The starting design is an antibody Fv modelled against Gar1, an H/ACA RNA-protein complex protein from a Candidatus Methanomethylophilaceae archaeon.

Target: MDYLGEVETITHDGKIIVRAVTTPDVNNTVFDSLEHKIGTVKRVFGPVDSPYVTVLPTTKADLNGYLNKKTYFKGENRNGKDKGRRGRN

Starting design: VH: EVQLVQSGGGLVKPGGSLRLSCAASGITLSDYAMSWVRQAPGKGLEWVSVIFVEGSTYYADSVKGRFTISRDNSKNTLYLQMNSLRAEDTAVYYCARSSYDPSMPGVMEYWGQGTLVTVSS VL: DIQMTQSPSSLSASVGDRVTITCRASQSIRDLLNWYQQKPGKAPKLLIYAASNLQSGVPSRFSGSGSETEFTLTISSLHPDDFATYYCQQTYRLSSPTFGQGTKVEIK

Folding the sequences together gives this model.
Amino acid sequence: MDYLGEVETITHDGKIIVRAVTTPDVNNTVFDSLEHKIGTVKRVFGPVDSPYVTVLPTTKADLNGYLNKKTYFKGENRNGKDKGRRGRN
Amino acid sequence: EVQLVQSGGGLVKPGGSLRLSCAASGITLSDYAMSWVRQAPGKGLEWVSVIFVEGSTYYADSVKGRFTISRDNSKNTLYLQMNSLRAEDTAVYYCARSSYDPSMPGVMEYWGQGTLVTVSS
Amino acid sequence: DIQMTQSPSSLSASVGDRVTITCRASQSIRDLLNWYQQKPGKAPKLLIYAASNLQSGVPSRFSGSGSETEFTLTISSLHPDDFATYYCQQTYRLSSPTFGQGTKVEIK
């Protein structure tokens, strides 16, 4: 369970955007700094060394409470280690 | 007045087993991530294991497969079951509670007093 | 695992000295570094969290700085109470929050 980054914005359609320090895999679980599940990775975009991560939250309520909070994720980090985001297993 | 009272240490032979306890008062243990940290005589701190609020557990490679972290919420007590003990497991073992402050992720804010485990023939 | 390396391993200093201890991470950990103080026979005590934030009740002569891979703990003017061993810890990886090997500050 590694540091992902800080929440930068909440979209109008109820998604969480994290400014990340690493590249997670799609469907990795995202946690707050207290180890509560907050959602799953839907999409990764932007620069390789500071990507933006779209998180589908587990709840629609009170998402603005996540703004500027640190997040963590569970899963393999692909930044600099393999051939990209397409299938692995 | 958070208190973590440790017990269950002692002398054990190599290959033996021991269970350490860390009883909490002033808090509900299940609301926090809890860790075990050890310190061999004259050496530094070594993280051993963590149990997170949702119940997932992680271990240092040096103890994986031999040690099991658990908690009993009805007794407000954290445990470390240590099996297949080796001489290099000789240390003072601390339990520690992580902060619930989101600005202090994983910070070990409260510590027990430590319990000595000696693994010797 | 993320390796945390402290420098120096020990130092001798006099009351009133400025003391600087460094901690280097084997990869970037952003600001997710904490400092602890430990006196003989006692459990560690938190001094600084998130590289530079002073814990409540810790004297202002303690300060922390750095980010990414290199971090510094500074004691601006050493007091008798500050002779102890100091540890850094990363919380970038919560499933393996490793410590540095420690820096012992001794009376000269």

Binder residues carry H: (heavy chain) or L: (light chain), and unprefixed residues belong to the target. Numbering is sequential along each chain. CDR-L3 lies along M1 to Y3 and reaches Y72, CDR-L1 meets Y3, V21 and K70, and the heavy chain faces the loop from S33 to E35.

All structures and effects on binding come from computation, not measurement. Each variant is compared with the parent sequence, the best design so far.

## Variant 1

H:Y100 and H:D101 graze L34, while L:Y92 rests against Y3 and V21 and makes a backbone hydrogen bond with Y3. What do H:Y100T, H:D101S and L:Y92F do?

Prediction: Computed affinity is essentially unchanged, and the parent sequence stays. L:F92 keeps the tyrosine's contacts, suggesting the hydroxyl is dispensable. H:T100 still grazes L34, and H:S101 has no steady contact.

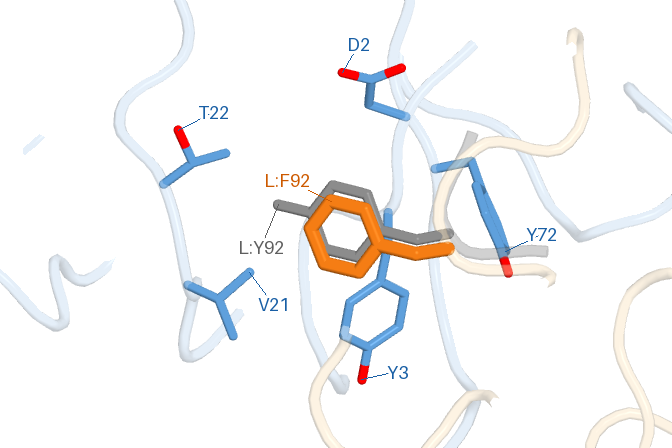
L:Y92F near Y3 and V21, with the old side chain gray, the new one orange and target residues blue. Here and below, any dashes link polar atoms that lie close in one sampled model; the description keeps to bonds found in a majority of the models.

## Variant 2

H:P102 hydrogen-bonds to S33 through backbone. L:L94 pairs its backbone with M1 and touches E35 and Y72. How do H:P102Y and L:L94W fare?

Prediction: Predicted affinity falls sharply. The complex cannot be reliably placed, perhaps because large rings crowd the interface.

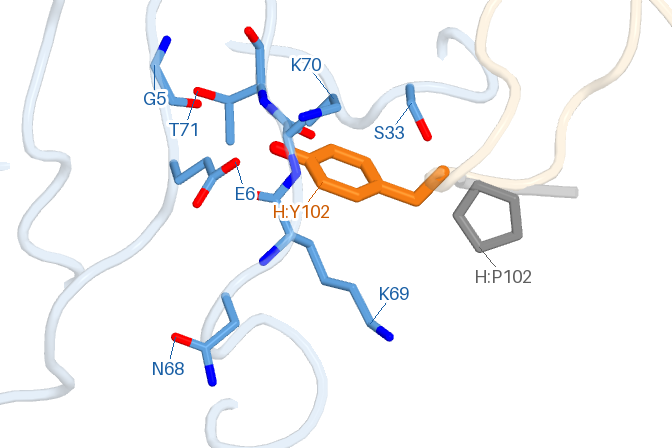
H:P102Y near S33, K69 and K70, overlaid on the parent's pose.

## Variant 3

H:S99 brushes L34, H:P105 sits against S33, K70 and Y72, and L:S95 touches M1 and hydrogen-bonds to its backbone. What follows from H:S99R, H:P105R and L:S95G?

Prediction: The set is computed to be highly unfavorable, with no dependable binding mode. Arginine near K70 may bring repulsion, and glycine lacks serine's hydrogen-bonding hydroxyl.

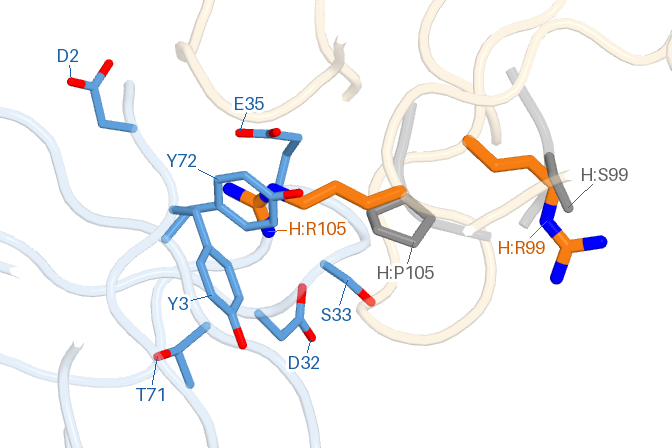
H:P105R and H:S99R near S33, E35 and Y72, overlaid on the parent's pose.

## Variant 4

H:D101 borders L34, H:P105 meets S33, K70 and Y72, and L:Y92 covers Y3 and V21. What about H:D101P, H:P105K and L:Y92E?

Prediction: Predicted affinity is much lower, and the placement is uncertain. Charges replace rings at two packing sites, which plausibly costs nonpolar contact.

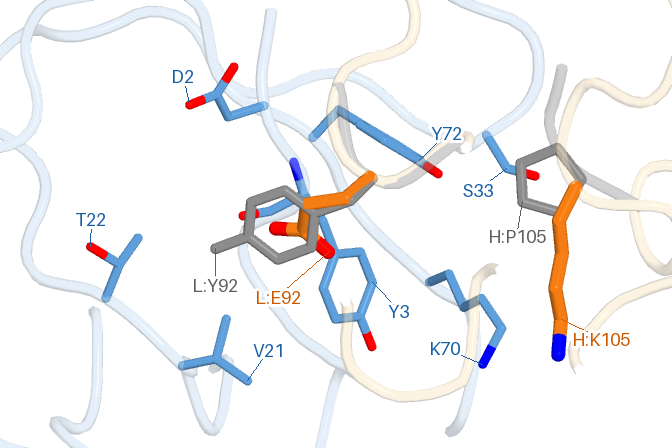
H:P105K and L:Y92E near Y3, V21 and K70, overlaid on the parent's pose.

## Variant 5

L:R93 forms a salt bridge with D2, L:L94 meets M1, E35 and Y72, and H:D101 skims L34. What is the effect of H:D101E, L:R93Q and L:L94Q?

Prediction: They are expected to reduce affinity greatly. No reliable complex emerges. Glutamine offers neither arginine's charge nor leucine's hydrophobic surface, and either loss could matter.

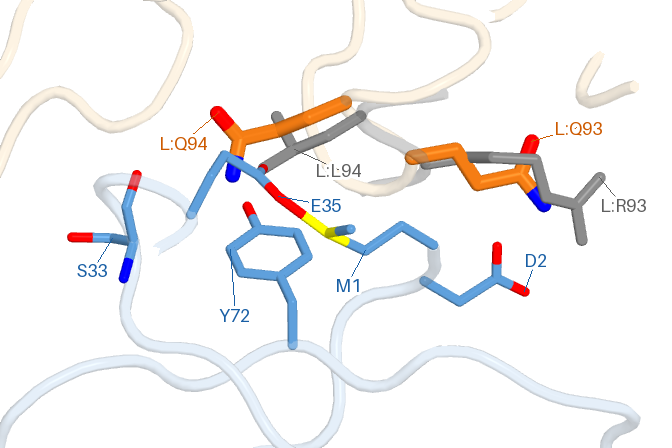
L:L94Q and L:R93Q near M1, D2 and Y72, overlaid on the parent's pose.

## Variant 6

In CDR-H2, H:E54 lightly touches E35, as H:Y58 does K74. How does the design respond to H:E54H and H:Y58Q?

Prediction: The pair is predicted to diminish binding severely, leaving the pose unresolved. Such faint original contacts do not explain the result.

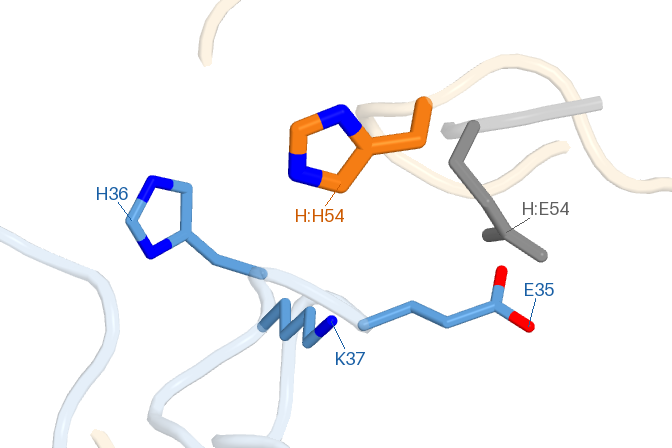
H:E54H near the target's E35, H36 and K37.

## Variant 7

H:F52 leans on E35, and H:D101 sits at the edge of L34. What happens with H:F52L and H:D101N?

Prediction: Predicted affinity rises greatly, and this becomes the parent sequence. H:L52 reaches both M1 and E35, while neighboring H:V53 gains packing and a backbone hydrogen bond with E35. L:S95 loses its packing against M1, and H:N101 only brushes L34. The smaller leucine may let CDR-H2 settle closer, though removing a negative charge could also contribute.

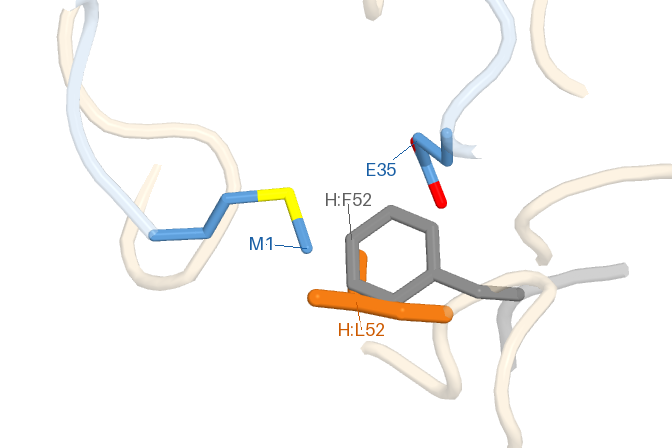
H:F52L beside M1 and E35.

## Variant 8

H:L52 and L:L94 both contact M1 and E35, and L:L94 also meets Y72. What comes of H:L52F with L:L94F?

Prediction: The combination is computed to be strongly unfavorable, without a trustworthy pose. The starting design docks with H:F52, so crowding by L:F94, alone or with that ring, is a reasonable suspicion.

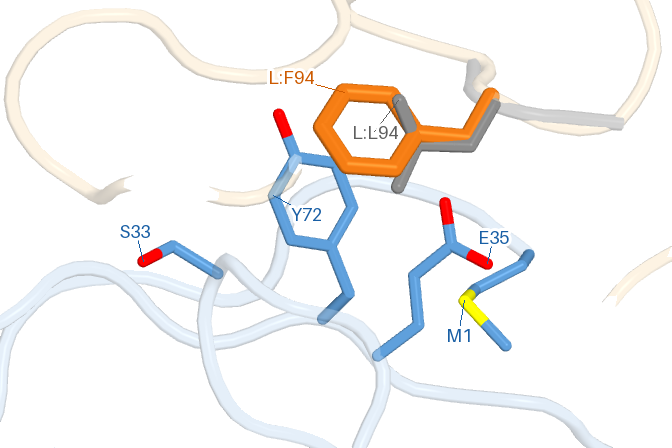
L:L94F near M1, E35 and Y72, overlaid on the parent's pose.

## Variant 9

H:S99 skims L34, H:P102 bonds to S33 through backbone, and L:S95 bonds to the backbone of M1. Where do H:S99V, H:P102S and L:S95Y lead?

Prediction: Predicted affinity drops steeply, and no clear binding mode remains. Tyrosine may be too long to reproduce the hydrogen bond of L:S95, but the substitutions cannot be separated.

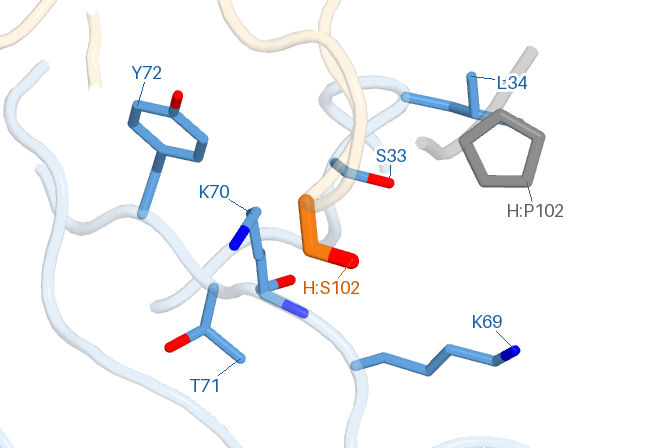
H:P102S near S33, L34 and K69, overlaid on the parent's pose.

## Variant 10

H:P102 hydrogen-bonds to S33, and L:L32 nestles against Y3 and K70. What do H:P102G and L:L32Y bring?

Prediction: A large reduction in affinity is expected. The docking is unreliable; glycine might loosen CDR-H3, or tyrosine might overfill the leucine's space.

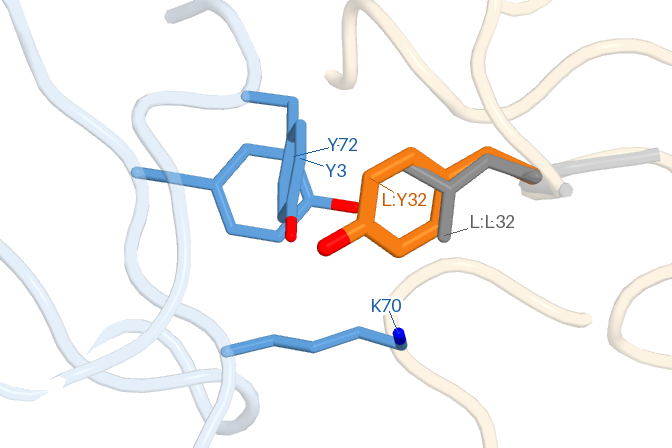
L:L32Y near Y3, K70 and Y72, overlaid on the parent's pose.

## Variant 11

H:P105 now touches S33 and Y72, and L:S95 hydrogen-bonds to M1. How do H:P105M and L:S95A compare?

Prediction: Predicted affinity is far lower, with the pose in doubt. Losing either proline's compact ring or serine's hydroxyl could be responsible.

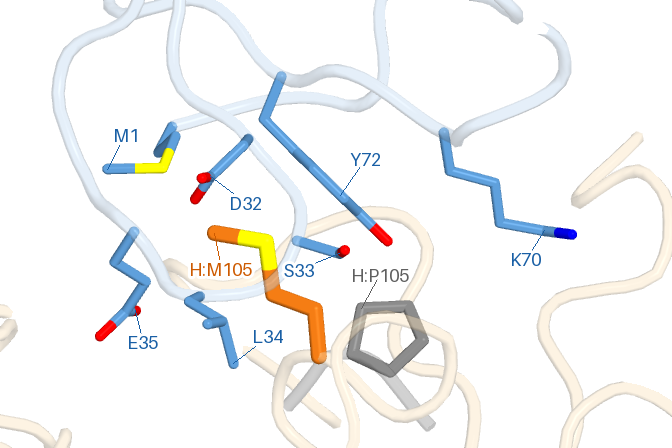
H:P105M near S33, K70 and Y72.

## Variant 12

H:A33 grazes E35, H:S99 grazes L34, and H:P105 lies against S33 and Y72. What results from H:A33T, H:S99Y and H:P105F?

Prediction: Together they are predicted to diminish binding greatly. No convincing complex forms. Every side chain grows, so crowding around the target loop is plausible.

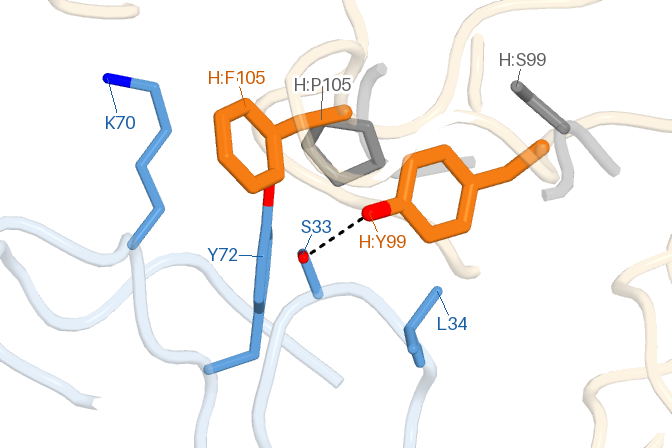
H:P105F and H:S99Y near S33, L34 and Y72.

## Variant 13

L:D31 makes a salt bridge with K70, and L:R93 makes another with D2. What do L:D31Y and L:R93F change?

Prediction: Predicted affinity falls a long way, and the binder has no settled position. Neutral rings cannot form these salt bridges, which likely help orient the light chain.

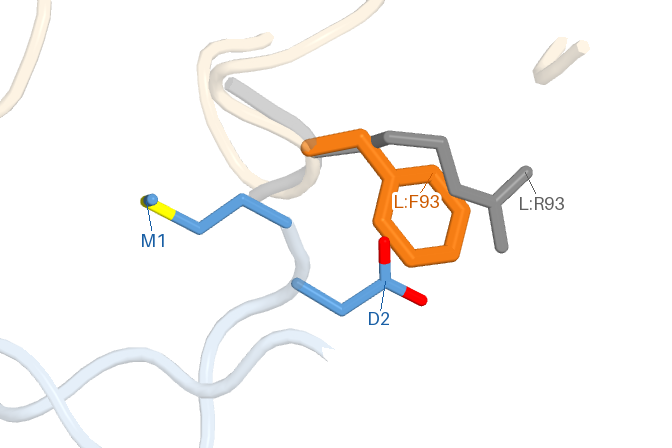
L:R93F near M1 and D2, overlaid on the parent's pose.

## Variant 14

L:Y92 contacts Y3 and V21, L:R93 pairs with D2, and L:L94 meets M1, E35 and Y72. How does CDR-L3 take L:Y92I, L:R93K and L:L94M?

Prediction: This is computed to be very unfavorable, with no credible pose. Charge and hydrophobic character are broadly preserved, so side-chain shape probably matters here.

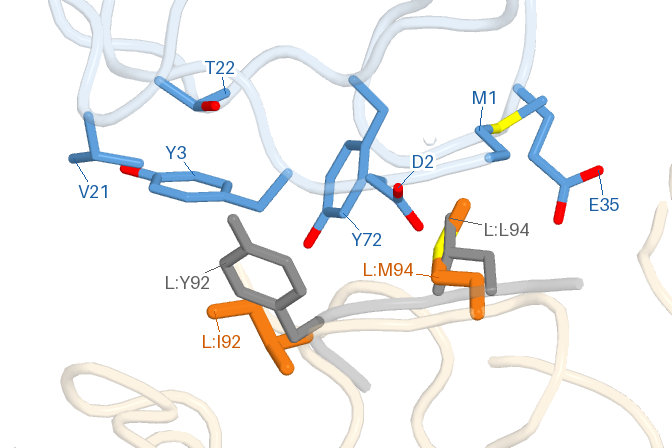
L:Y92I and L:L94M near M1, Y3, V21 and Y72.

## Variant 15

H:P102 bonds to S33, H:S103 has no steady target contact, and L:R30 lies against Y3 and V21. What is the outcome of H:P102D, H:S103A and L:R30K?

Prediction: The set is expected to enhance affinity and becomes the parent sequence. H:D102 keeps the backbone hydrogen bond, adds packing with L34 and K69, and forms a salt bridge with K69. H:A103 stays out of steady contact, and L:K30 touches the same residues as arginine. The new charge pair is the likeliest explanation, though it is not tested alone.

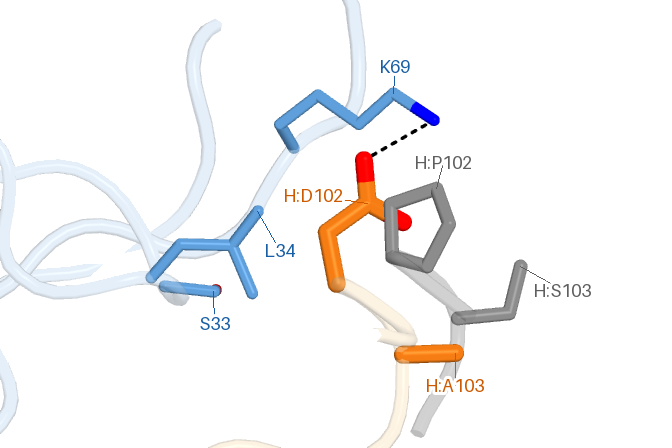
H:P102D and H:S103A near S33, L34 and K69.

## Variant 16

H:D102 engages S33, L34 and K69, while L:Y92 now touches D2, Y3 and V21. What happens with H:D102A and L:Y92L?

Prediction: Predicted affinity is much lower. H:A102 retains S33 and L34 but loses K69. L:L92 keeps its packing and backbone bond with Y3 but loses D2 and V21. Both the missing salt bridge and the missing ring may contribute.

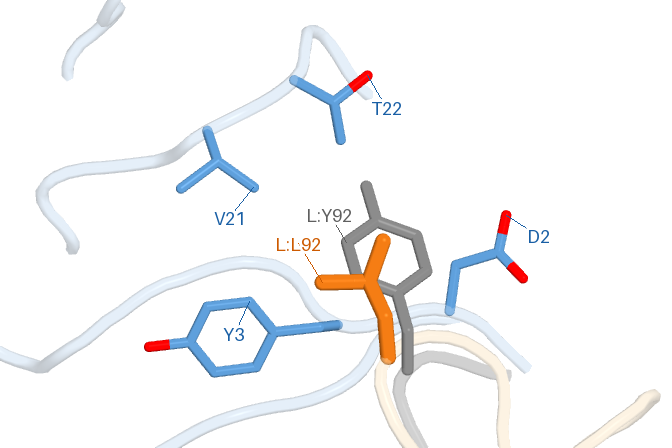
L:Y92L near D2, Y3 and V21.

## Variant 17

H:Y100 brushes L34, and L:K30 rests on Y3 and V21. What do H:Y100R and L:K30H do?

Prediction: The pair is predicted to boost binding and is carried forward. H:R100 still only brushes L34, and L:H30 keeps Y3 and V21. Elsewhere, H:P105 regains contact with K70 and L:Y92 loses V21. These shifts do not clearly explain the gain.

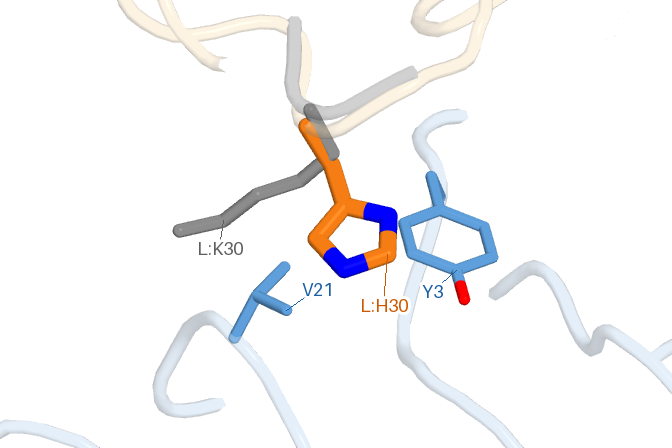
L:K30H beside Y3 and V21.

## The final design

Variant 17 is the best overall, with a confidently modelled interface and much higher predicted affinity than the start. It carries H:F52L, H:Y100R, H:D101N, H:P102D, H:S103A and L:R30H.

Final design: VH: EVQLVQSGGGLVKPGGSLRLSCAASGITLSDYAMSWVRQAPGKGLEWVSVILVEGSTYYADSVKGRFTISRDNSKNTLYLQMNSLRAEDTAVYYCARSSRNDAMPGVMEYWGQGTLVTVSS VL: DIQMTQSPSSLSASVGDRVTITCRASQSIHDLLNWYQQKPGKAPKLLIYAASNLQSGVPSRFSGSGSETEFTLTISSLHPDDFATYYCQQTYRLSSPTFGQGTKVEIK

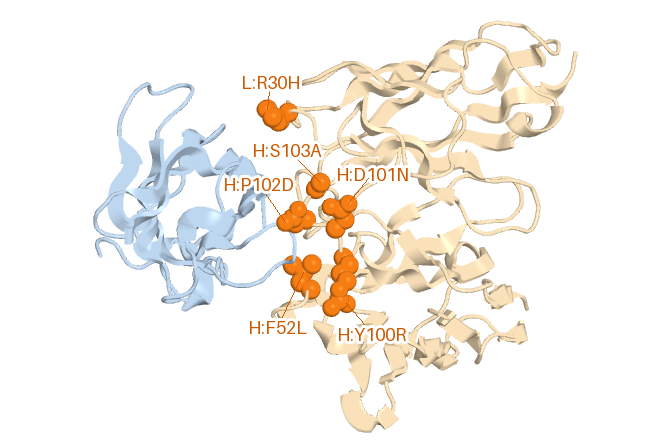
The final complex, with the target pale blue, the binder pale orange and side chains that differ from the start as orange spheres.

## What this target wants

Substitutions are always tested in groups, so preferences at single positions are inferences.

On the light chain, the predictions favor CDR-L3 pairing its backbone with M1 and Y3. They favor an aromatic ring at L:92, arginine at L:93 for D2, leucine at L:94 against M1, E35 and Y72, and serine at L:95 for the backbone of M1. L:T91 adds a backbone hydrogen bond to Y72. In CDR-L1, aspartate at L:31 and leucine at L:32 suit K70, while L:30 accepts arginine, lysine or histidine against Y3 and V21.

On the heavy chain, they favor leucine at H:52 beside M1 and E35, aspartate at H:102 for K69, and proline at H:105 against S33, K70 and Y72. In the final model, H:E54 forms a salt bridge with K74 and H:S56 hydrogen-bonds to it, so both appear worth keeping. The peripheral H:100 tolerates quite different side chains.

The predictions argue against removing charged partners of D2, K69 and K70, adding bulk at L:32, L:94 or H:99, and replacing H:P105 or L:S95.